Side-chain changes in a nanobody against an Ornithobacterium rhinotracheale transcriptional regulator

The target was a transcriptional regulator from Ornithobacterium rhinotracheale: MKTITKQKSKFKVGERVLISPEVTHKENWIEGVVIDVEDNPFVGFVISAETKDENIYFEKEYLFKKINE

The starting nanobody, numbered sequentially along the chain, was: QVQLVESGGGLVRPGGSLRLSCAASGSISSLLLVGWYRQAPGKQRELVARIFRAGYLRYADSVKGRFTISRDNAKNAVYLQMNSLKPEDTAVYYCNAIQRGDTLDEYWGQGTQVTVSS

A model of the two together, with the target as the first chain:
């Protein structure tokens, strides 16, 4: 019997992403870099991202999007 | 509540080396990040280096290639190896940590003085 393929997040550490205004309370989506991806058993993937001003935001995966989206 | 205690600061000549240590009261493996900041007199505190739980590292441009941050989970400590020290590295160095729970909780050590002088 072969093992189950492990689920992976849409995002990877080191990737540039956009962070939702719902998280940052800013007017628009702002850019950050993913610094942590947690596979939380209750809520799924939790993404942590750092912006260039060194603020860190973390939330459920759906509150982040790829730069080209 | 996380307490952070720095050690390893001192006086060193230009070109010398120092190793800073940061001991934490709780498990460092549970922290989102541990890092080092520094502040020279009359200057704003600036990031030196961070190590994130996932292994991502960040260095200030001014220290890249000279400083190395590392983590030892067994000793529950984070280190900053500082090589090729310059007078402009003179500052108080602070250990910093962020714990992620429902919010982000930020902790600071008291700081350790590093002086690079002839």

All structures and binding effects described here were predicted by computation, not measured in experiments.

The first candidate had glutamate in place of Tyr56 in CDR2 and asparagine in place of Gly101 in CDR3. Tyr56 had rested on target Val13 and Ile35, while Gly101 had grazed target Phe58. The pair was predicted to bind far worse and was dropped. No reliable complex emerged, possibly because glutamate suited the hydrophobic patch poorly, although neither change was tested alone.

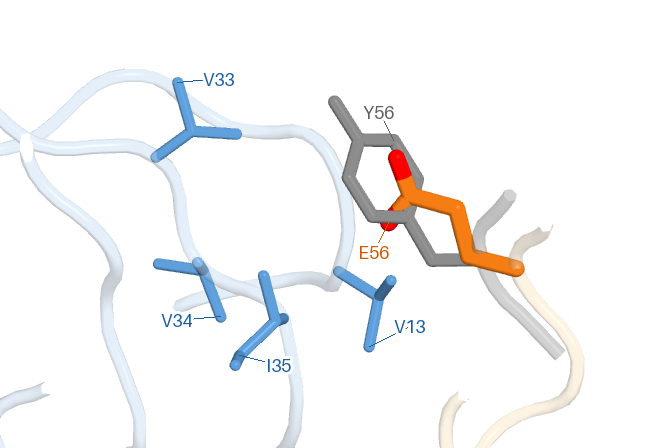
Glutamate (orange) in place of Tyr56 (gray), with target Val13, Val33, Val34 and Ile35 (blue). The close-ups each come from a single predicted structure, whose polar contacts are dashed; some don't hold up in repeat predictions, and the text doesn't count them.

The second candidate placed arginine at the same patch, in place of Tyr56. It was superior by the score and became the parent for further changes. Arg56 lay against target Val13, Gly14 and Val33, binder Leu33 reached target Ile56, and binder Arg50 gained a hydrogen bond to the backbone of target Glu54. Arginine's long stem probably preserved nonpolar packing while its charge complemented a largely acidic site.

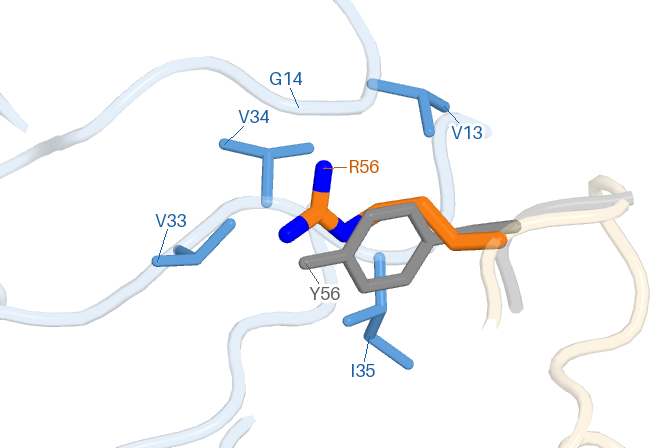
Arginine in place of Tyr56, with target Val13, Gly14, Val33 and Ile35.

Next came methionine in place of Leu33 in CDR1 and histidine in place of Asp102 in CDR3. Leu33 had packed against target Ile56, and Asp102 had brushed target Phe58. The combination was predicted to improve binding and became the parent. Met33 held no lasting contact and His102 stayed peripheral, but binder Arg50 and Phe52 gained packing against target Glu54 and Ile56, respectively. The benefit may have been indirect and could not be assigned to either change.

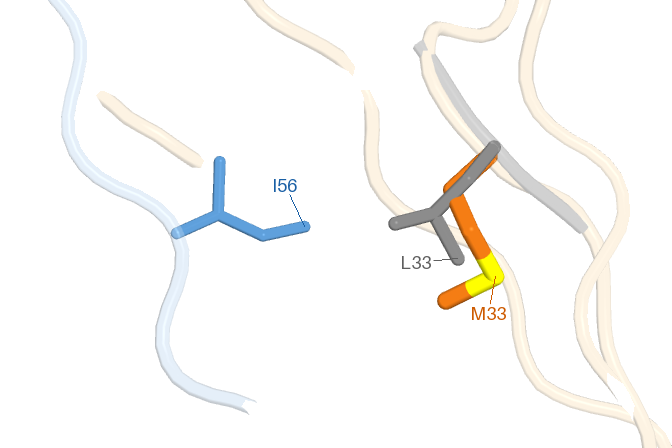
Methionine in place of Leu33, with target Ile56.

Valine in place of Thr103 altered a CDR3 residue that only skimmed target Phe58. Predicted binding was essentially unchanged, and the parent was kept. Valine made similarly little contact, suggesting that the threonine hydroxyl contributed little.

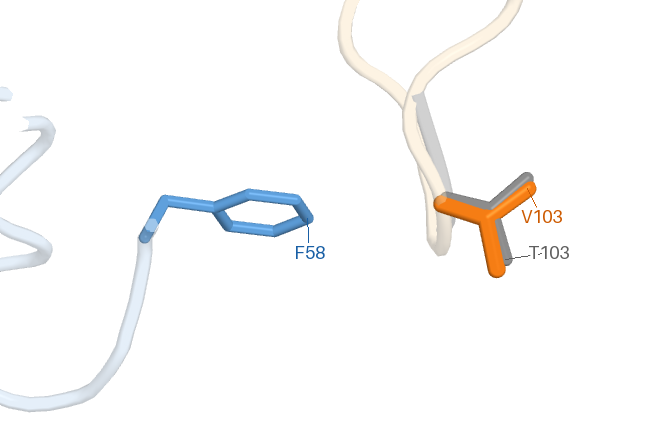
Valine in place of Thr103, with target Phe58.

Leucine was then tried in place of Arg50, a CDR2 residue that formed a salt bridge with target Glu50 and both packed against and hydrogen-bonded to target Glu54. The change was computed to be highly unfavorable and was discarded. The nanobody could not be placed with confidence, probably because leucine supplied neither the charge nor a side-chain hydrogen-bond donor.

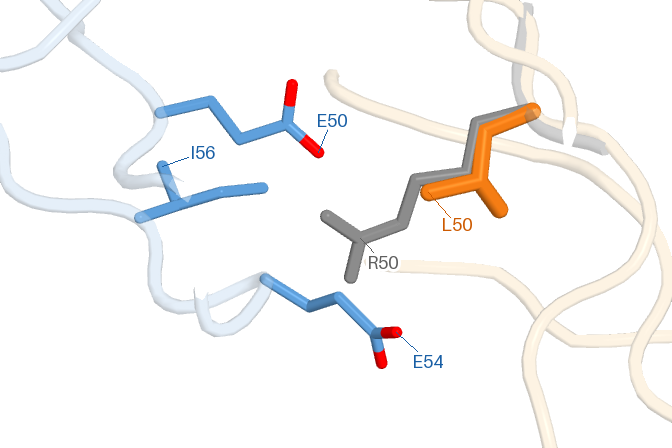
Leucine in place of Arg50, overlaid on the parent's pose, with target Glu50, Glu54 and Ile56.

Another candidate combined leucine in place of Ala54 in CDR2 with arginine in place of Gly101. Ala54 had contacted target Val13, and Gly101 had scarcely reached target Phe58. This candidate was predicted to bind better and became the parent. Leu54 spanned target Val13 and Asp36, binder Arg56 renewed its contact with that valine, and Arg101 remained marginal. Fuller packing or added positive charge could have accounted for the gain.

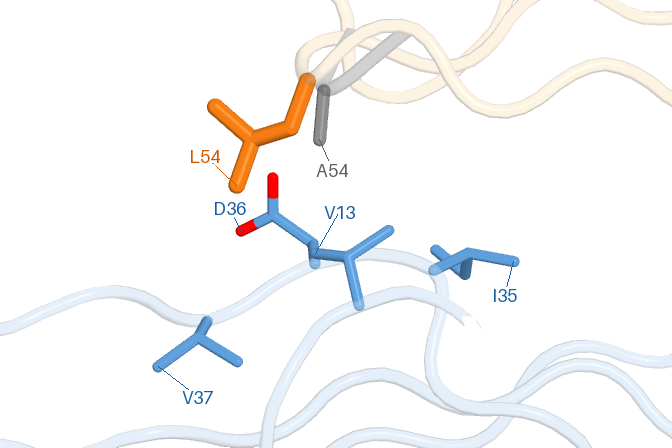
Leucine in place of Ala54, with target Val13, Ile35, Asp36 and Val37.

Leucine in place of Arg50 was tried again in this parent, where the arginine still engaged target Glu50 and Glu54. The candidate was far inferior by the score and was not kept. It again lacked a credible binding mode, suggesting that the new residues could not compensate for the lost arginine.

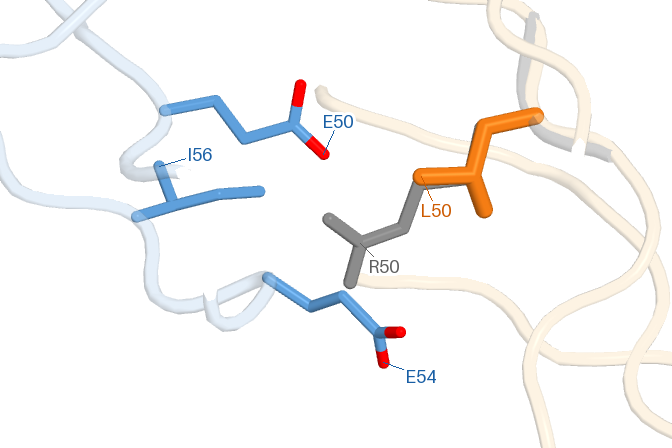
Leucine in place of Arg50, overlaid on the parent's pose, with target Glu50, Glu54 and Ile56.

Phenylalanine in place of Leu32 in CDR1 was paired with asparagine in place of Arg50. Leu32 had sat against target Ile35 and Asp36, and Arg50 against target Glu50 and Glu54. The pair was predicted to impair binding severely and was rejected. No dependable complex was obtained. Asparagine was probably a poor substitute for a long, charged side chain, and the ring may have added crowding.

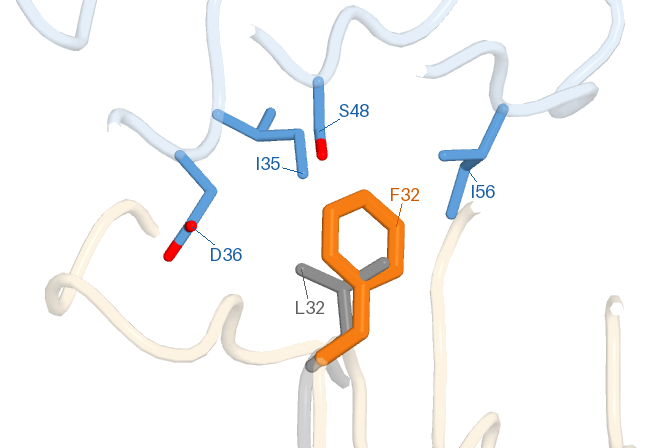
Phenylalanine in place of Leu32, overlaid on the parent's pose, with target Ile35 and Asp36.

In CDR3, aspartate in place of His102 accompanied asparagine in place of Leu104. His102 had grazed target Phe58, whereas Leu104 had covered target Ile56 and Phe58. The candidate was predicted to bind worse, so the parent stood. Asp102 remained peripheral, and Asn104 kept contact with target Phe58 but exchanged packing on target Ile56 for a hydrogen bond to its backbone. Reduced hydrophobic cover or the restored negative charge may have been responsible.

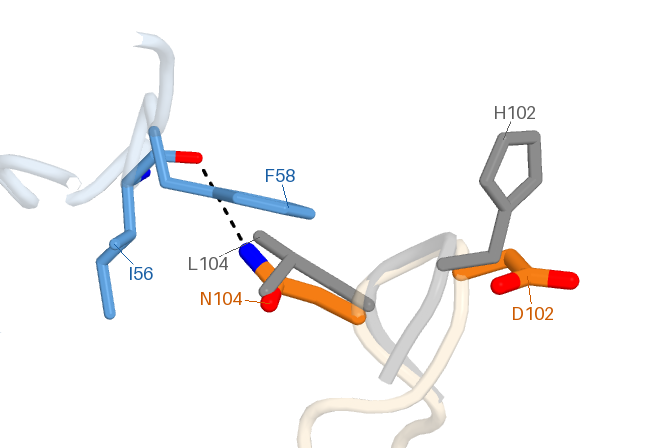
Asparagine in place of Leu104 and aspartate in place of His102, with target Ile56 and Phe58.

In CDR2, leucine in place of Arg53 accompanied tryptophan in place of Arg56. Arg53 had formed a salt bridge with target Asp36, and Arg56 had stretched across target Val13, Gly14, Val33 and Ile35. The changes were computed to be strongly unfavorable and were dropped. The binding geometry was uncertain, plausibly because two positive charges had been removed opposite an acidic surface.

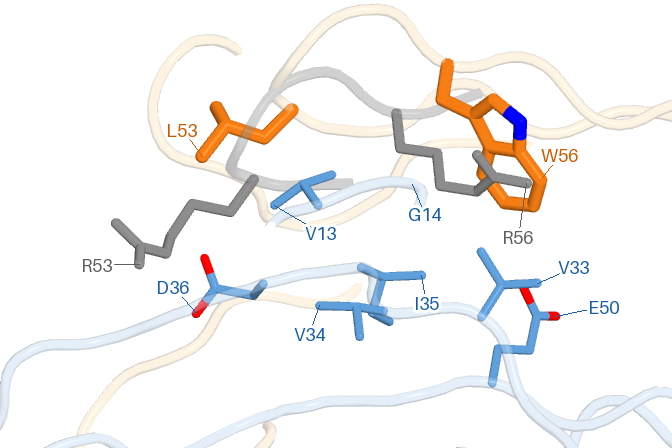
Tryptophan in place of Arg56 and leucine in place of Arg53, with target Val13, Val33, Ile35 and Asp36.

Valine in place of Ile98 shortened a CDR3 side chain that lightly touched target Ile56. It proved far inferior by the score and was discarded. Val98 had no persistent contact, binder Tyr37 lost its hydrogen bond to target Glu54, and binder Arg50 and Arg56 lost packing against target Glu54 and Val13, respectively. Ile98's own contact did not explain so large an effect, but it may have supported neighboring residues.

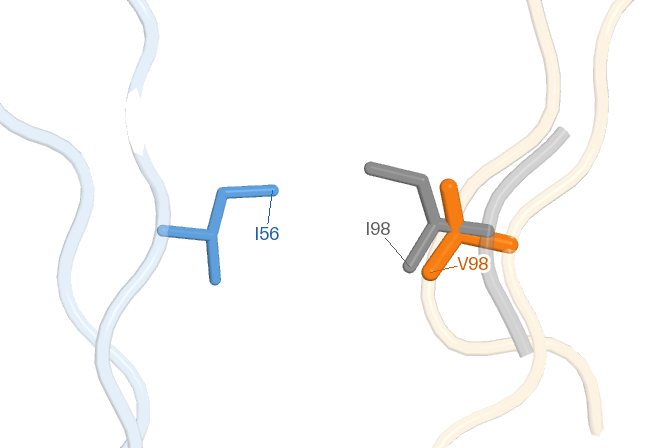
Valine in place of Ile98, with target Ile56.

The next candidate had asparagine in place of Arg100 in CDR3. On the target, this arginine had formed salt bridges with Asp36 and Glu38, hydrogen-bonded to Ser48 and packed against Phe58. The change was predicted to impair binding greatly and was not retained. Asn100 made no stable contact, and binder Arg50, Arg56 and Leu104 each lost some packing. Binder Arg101 took over contacts with target Glu38 and Phe58, but apparently could not replace the whole network.

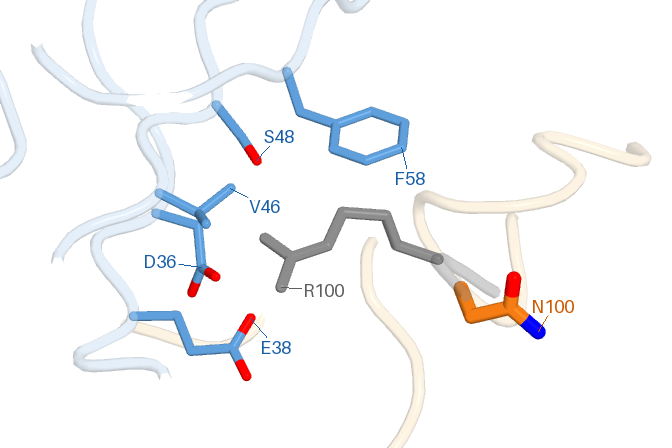
Asparagine in place of Arg100, with target Asp36, Glu38, Ser48 and Phe58.

Phenylalanine in place of Arg100, at the center of that network, was combined with tryptophan in place of Leu104, which had lain on target Ile56 and Phe58. The candidate was predicted to bind far worse and was set aside. Its placement was unreliable. The rings could not reproduce the salt bridges and may also have been too bulky.

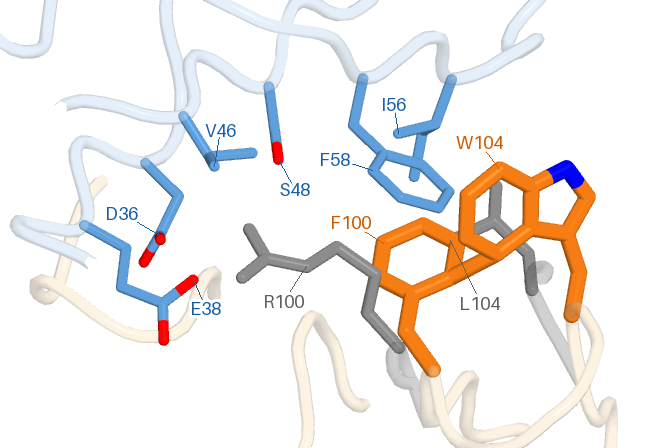
Phenylalanine in place of Arg100 and tryptophan in place of Leu104, overlaid on the parent's pose, with target Asp36, Glu38, Ile56 and Phe58.

Aspartate in place of Arg56 came with tyrosine in place of Arg101. Arg56 had covered the patch around target Val13 and Val33, and Arg101 had brushed target Phe58. Together they were computed to be very unfavorable, and neither was kept. Asp56 reached only target Val13, and Tyr101 stayed marginal. Binder Tyr37, Leu47 and Arg50 lost interactions with target Glu54, although binder Leu32 and Arg53 gained contacts elsewhere. Shorter reach and a more negative charge were plausible causes.

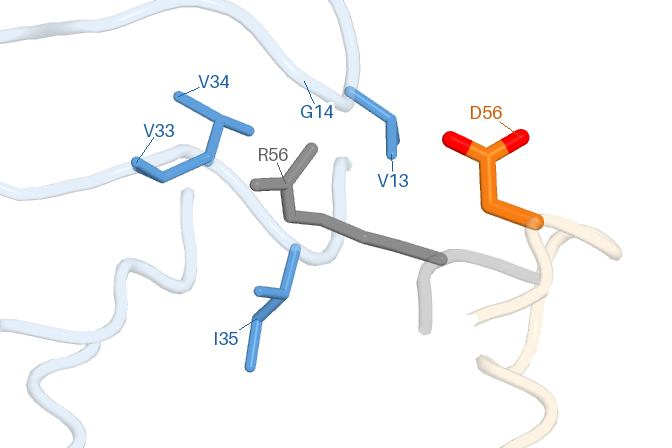
Aspartate in place of Arg56, with target Val13, Gly14, Val33 and Ile35.

Lysine in place of Arg58 in CDR2 was paired with glycine in place of Leu104. Arg58 had packed and formed a salt bridge with target Glu50 and hydrogen-bonded to the backbone of target Thr51 and Lys52, while Leu104 had covered target Ile56 and Phe58. The candidate was greatly inferior by the score and was dropped. No well-defined complex resulted. Lysine kept the charge without arginine's hydrogen-bonding geometry, and glycine removed a hydrophobic side chain, so either could have contributed.

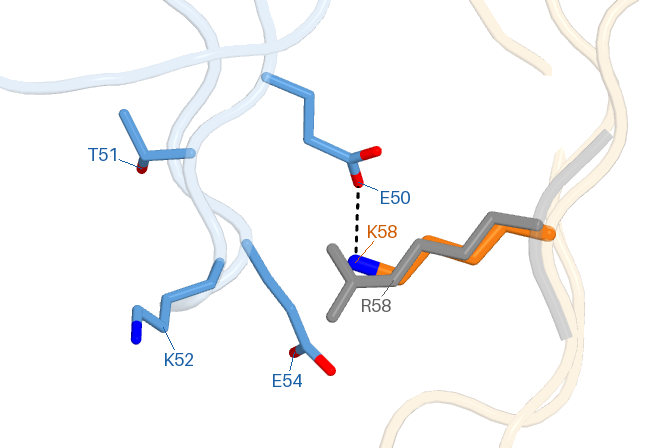
Lysine in place of Arg58, with target Glu50, Thr51, Lys52 and Glu54.

Tyrosine in place of Arg58 was tested alone, opposite the same target residues, Glu50 to Lys52. This candidate was predicted to bind much worse, and the parent remained. Tyr58 found no lasting partner, and binder Tyr37, Leu47 and Arg50 lost interactions with target Glu54, despite new contacts from binder Leu32 and Arg53. Arg58 therefore appeared to anchor this side of the interface.

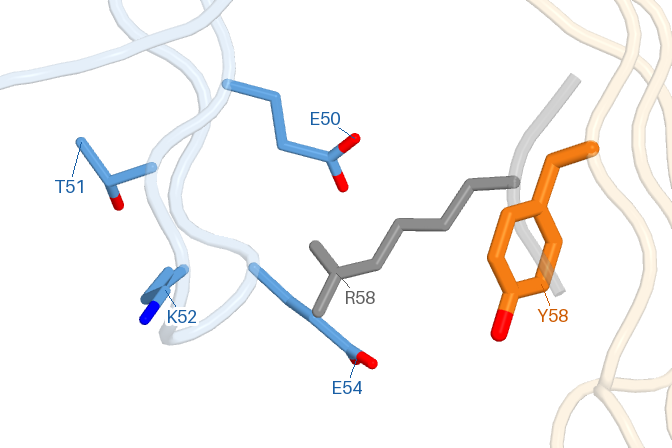
Tyrosine in place of Arg58, with target Glu50, Thr51, Lys52 and Glu54.

Another candidate carried tyrosine in place of both Arg50 and Phe52 in CDR2. Arg50 had engaged target Glu50 and Glu54, and Phe52 had nestled among target Ile35, Glu50 and Ile56. The pair was predicted to impair binding sharply and was rejected. No trustworthy arrangement was found. Losing Arg50 may have been sufficient, leaving the effect of Tyr52 unknown.

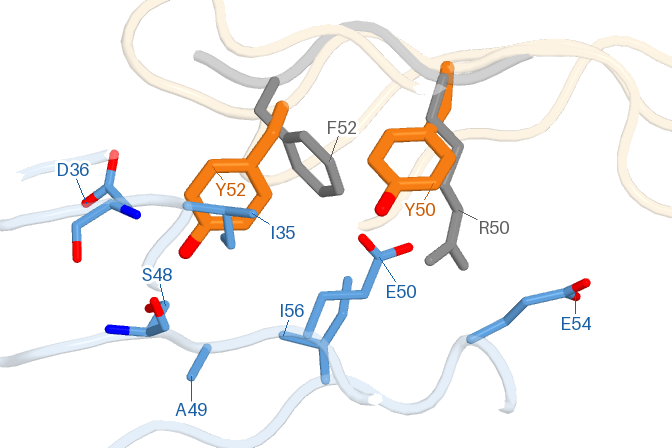
Tyrosine in place of Phe52 and Arg50, overlaid on the parent's pose, with target Ile35, Glu50, Glu54 and Ile56.

Histidine in place of Arg50, the partner of those two target glutamates, was combined with phenylalanine in place of Ile98, which had skimmed target Ile56. The combination was computed to be highly unfavorable and was discarded. Its contacts could not be assigned reliably. Histidine, shorter and mostly neutral, probably could not sustain the salt bridge, and Phe98 may have disturbed nearby packing.

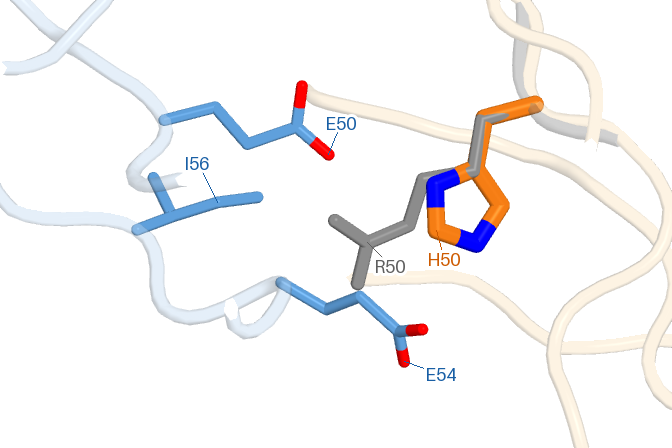
Histidine in place of Arg50, overlaid on the parent's pose, with target Glu50, Glu54 and Ile56.

Valine in place of Leu32 shortened the CDR1 side chain resting on target Ile35 and Asp36. The candidate was far inferior by the score and was not kept. No convincing complex formed in the model, suggesting that leucine's reach and shape mattered beyond its hydrophobicity.

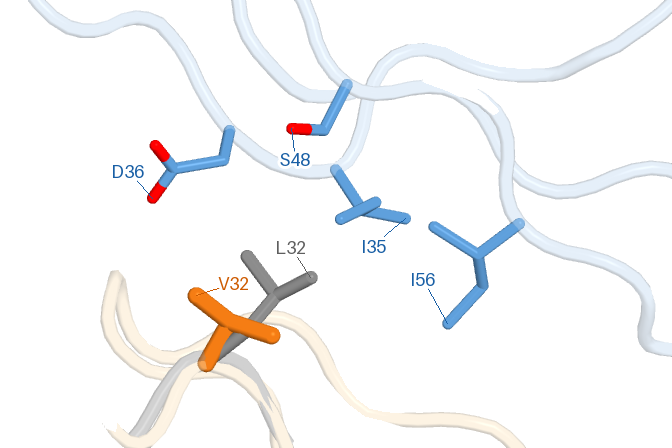
Valine in place of Leu32, overlaid on the parent's pose, with target Ile35 and Asp36.

The best design carried Met33, Leu54, Arg56, Arg101 and His102, had a confidently modelled interface, and was predicted to bind far better than the starting nanobody: QVQLVESGGGLVRPGGSLRLSCAASGSISSLLMVGWYRQAPGKQRELVARIFRLGRLRYADSVKGRFTISRDNAKNAVYLQMNSLKPEDTAVYYCNAIQRRHTLDEYWGQGTQVTVSS

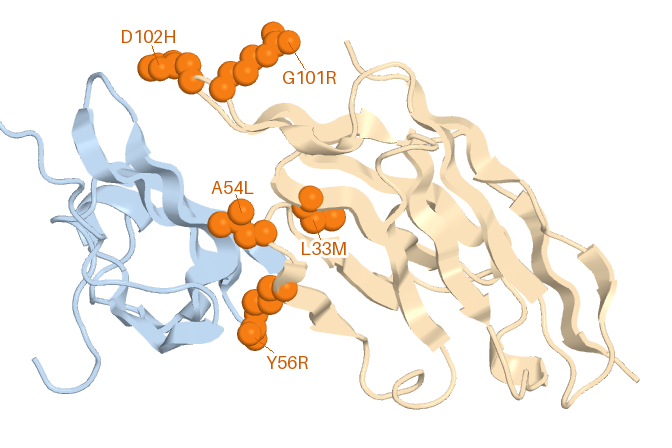
The final complex, with the target pale blue, the binder pale orange and the side chains that differ from the start as orange spheres.

Overall, the predictions favored arginines facing the target's acidic residues: binder Arg50 and Arg58 at target Glu50 and the nearby backbone, and binder Arg100 at target Asp36 and Glu38. Binder Arg53 also paired with target Asp36, although it was never changed alone. They also favored closely fitted nonpolar packing, with binder Leu32 and Phe52 on target Ile35, binder Leu54 and the stem of Arg56 on target Val13, and binder Leu104 on target Ile56 and Phe58. The binder's framework residues Tyr37 and Leu47 held target Glu54, with apparent indirect support from binder Ile98. The predictions disfavored replacing the salt-bridging arginines or shortening Leu32 or Ile98. On the weaker evidence of paired changes, they also disfavored acidic side chains at binder position 56 and polar, very small or bulky residues in place of Leu104.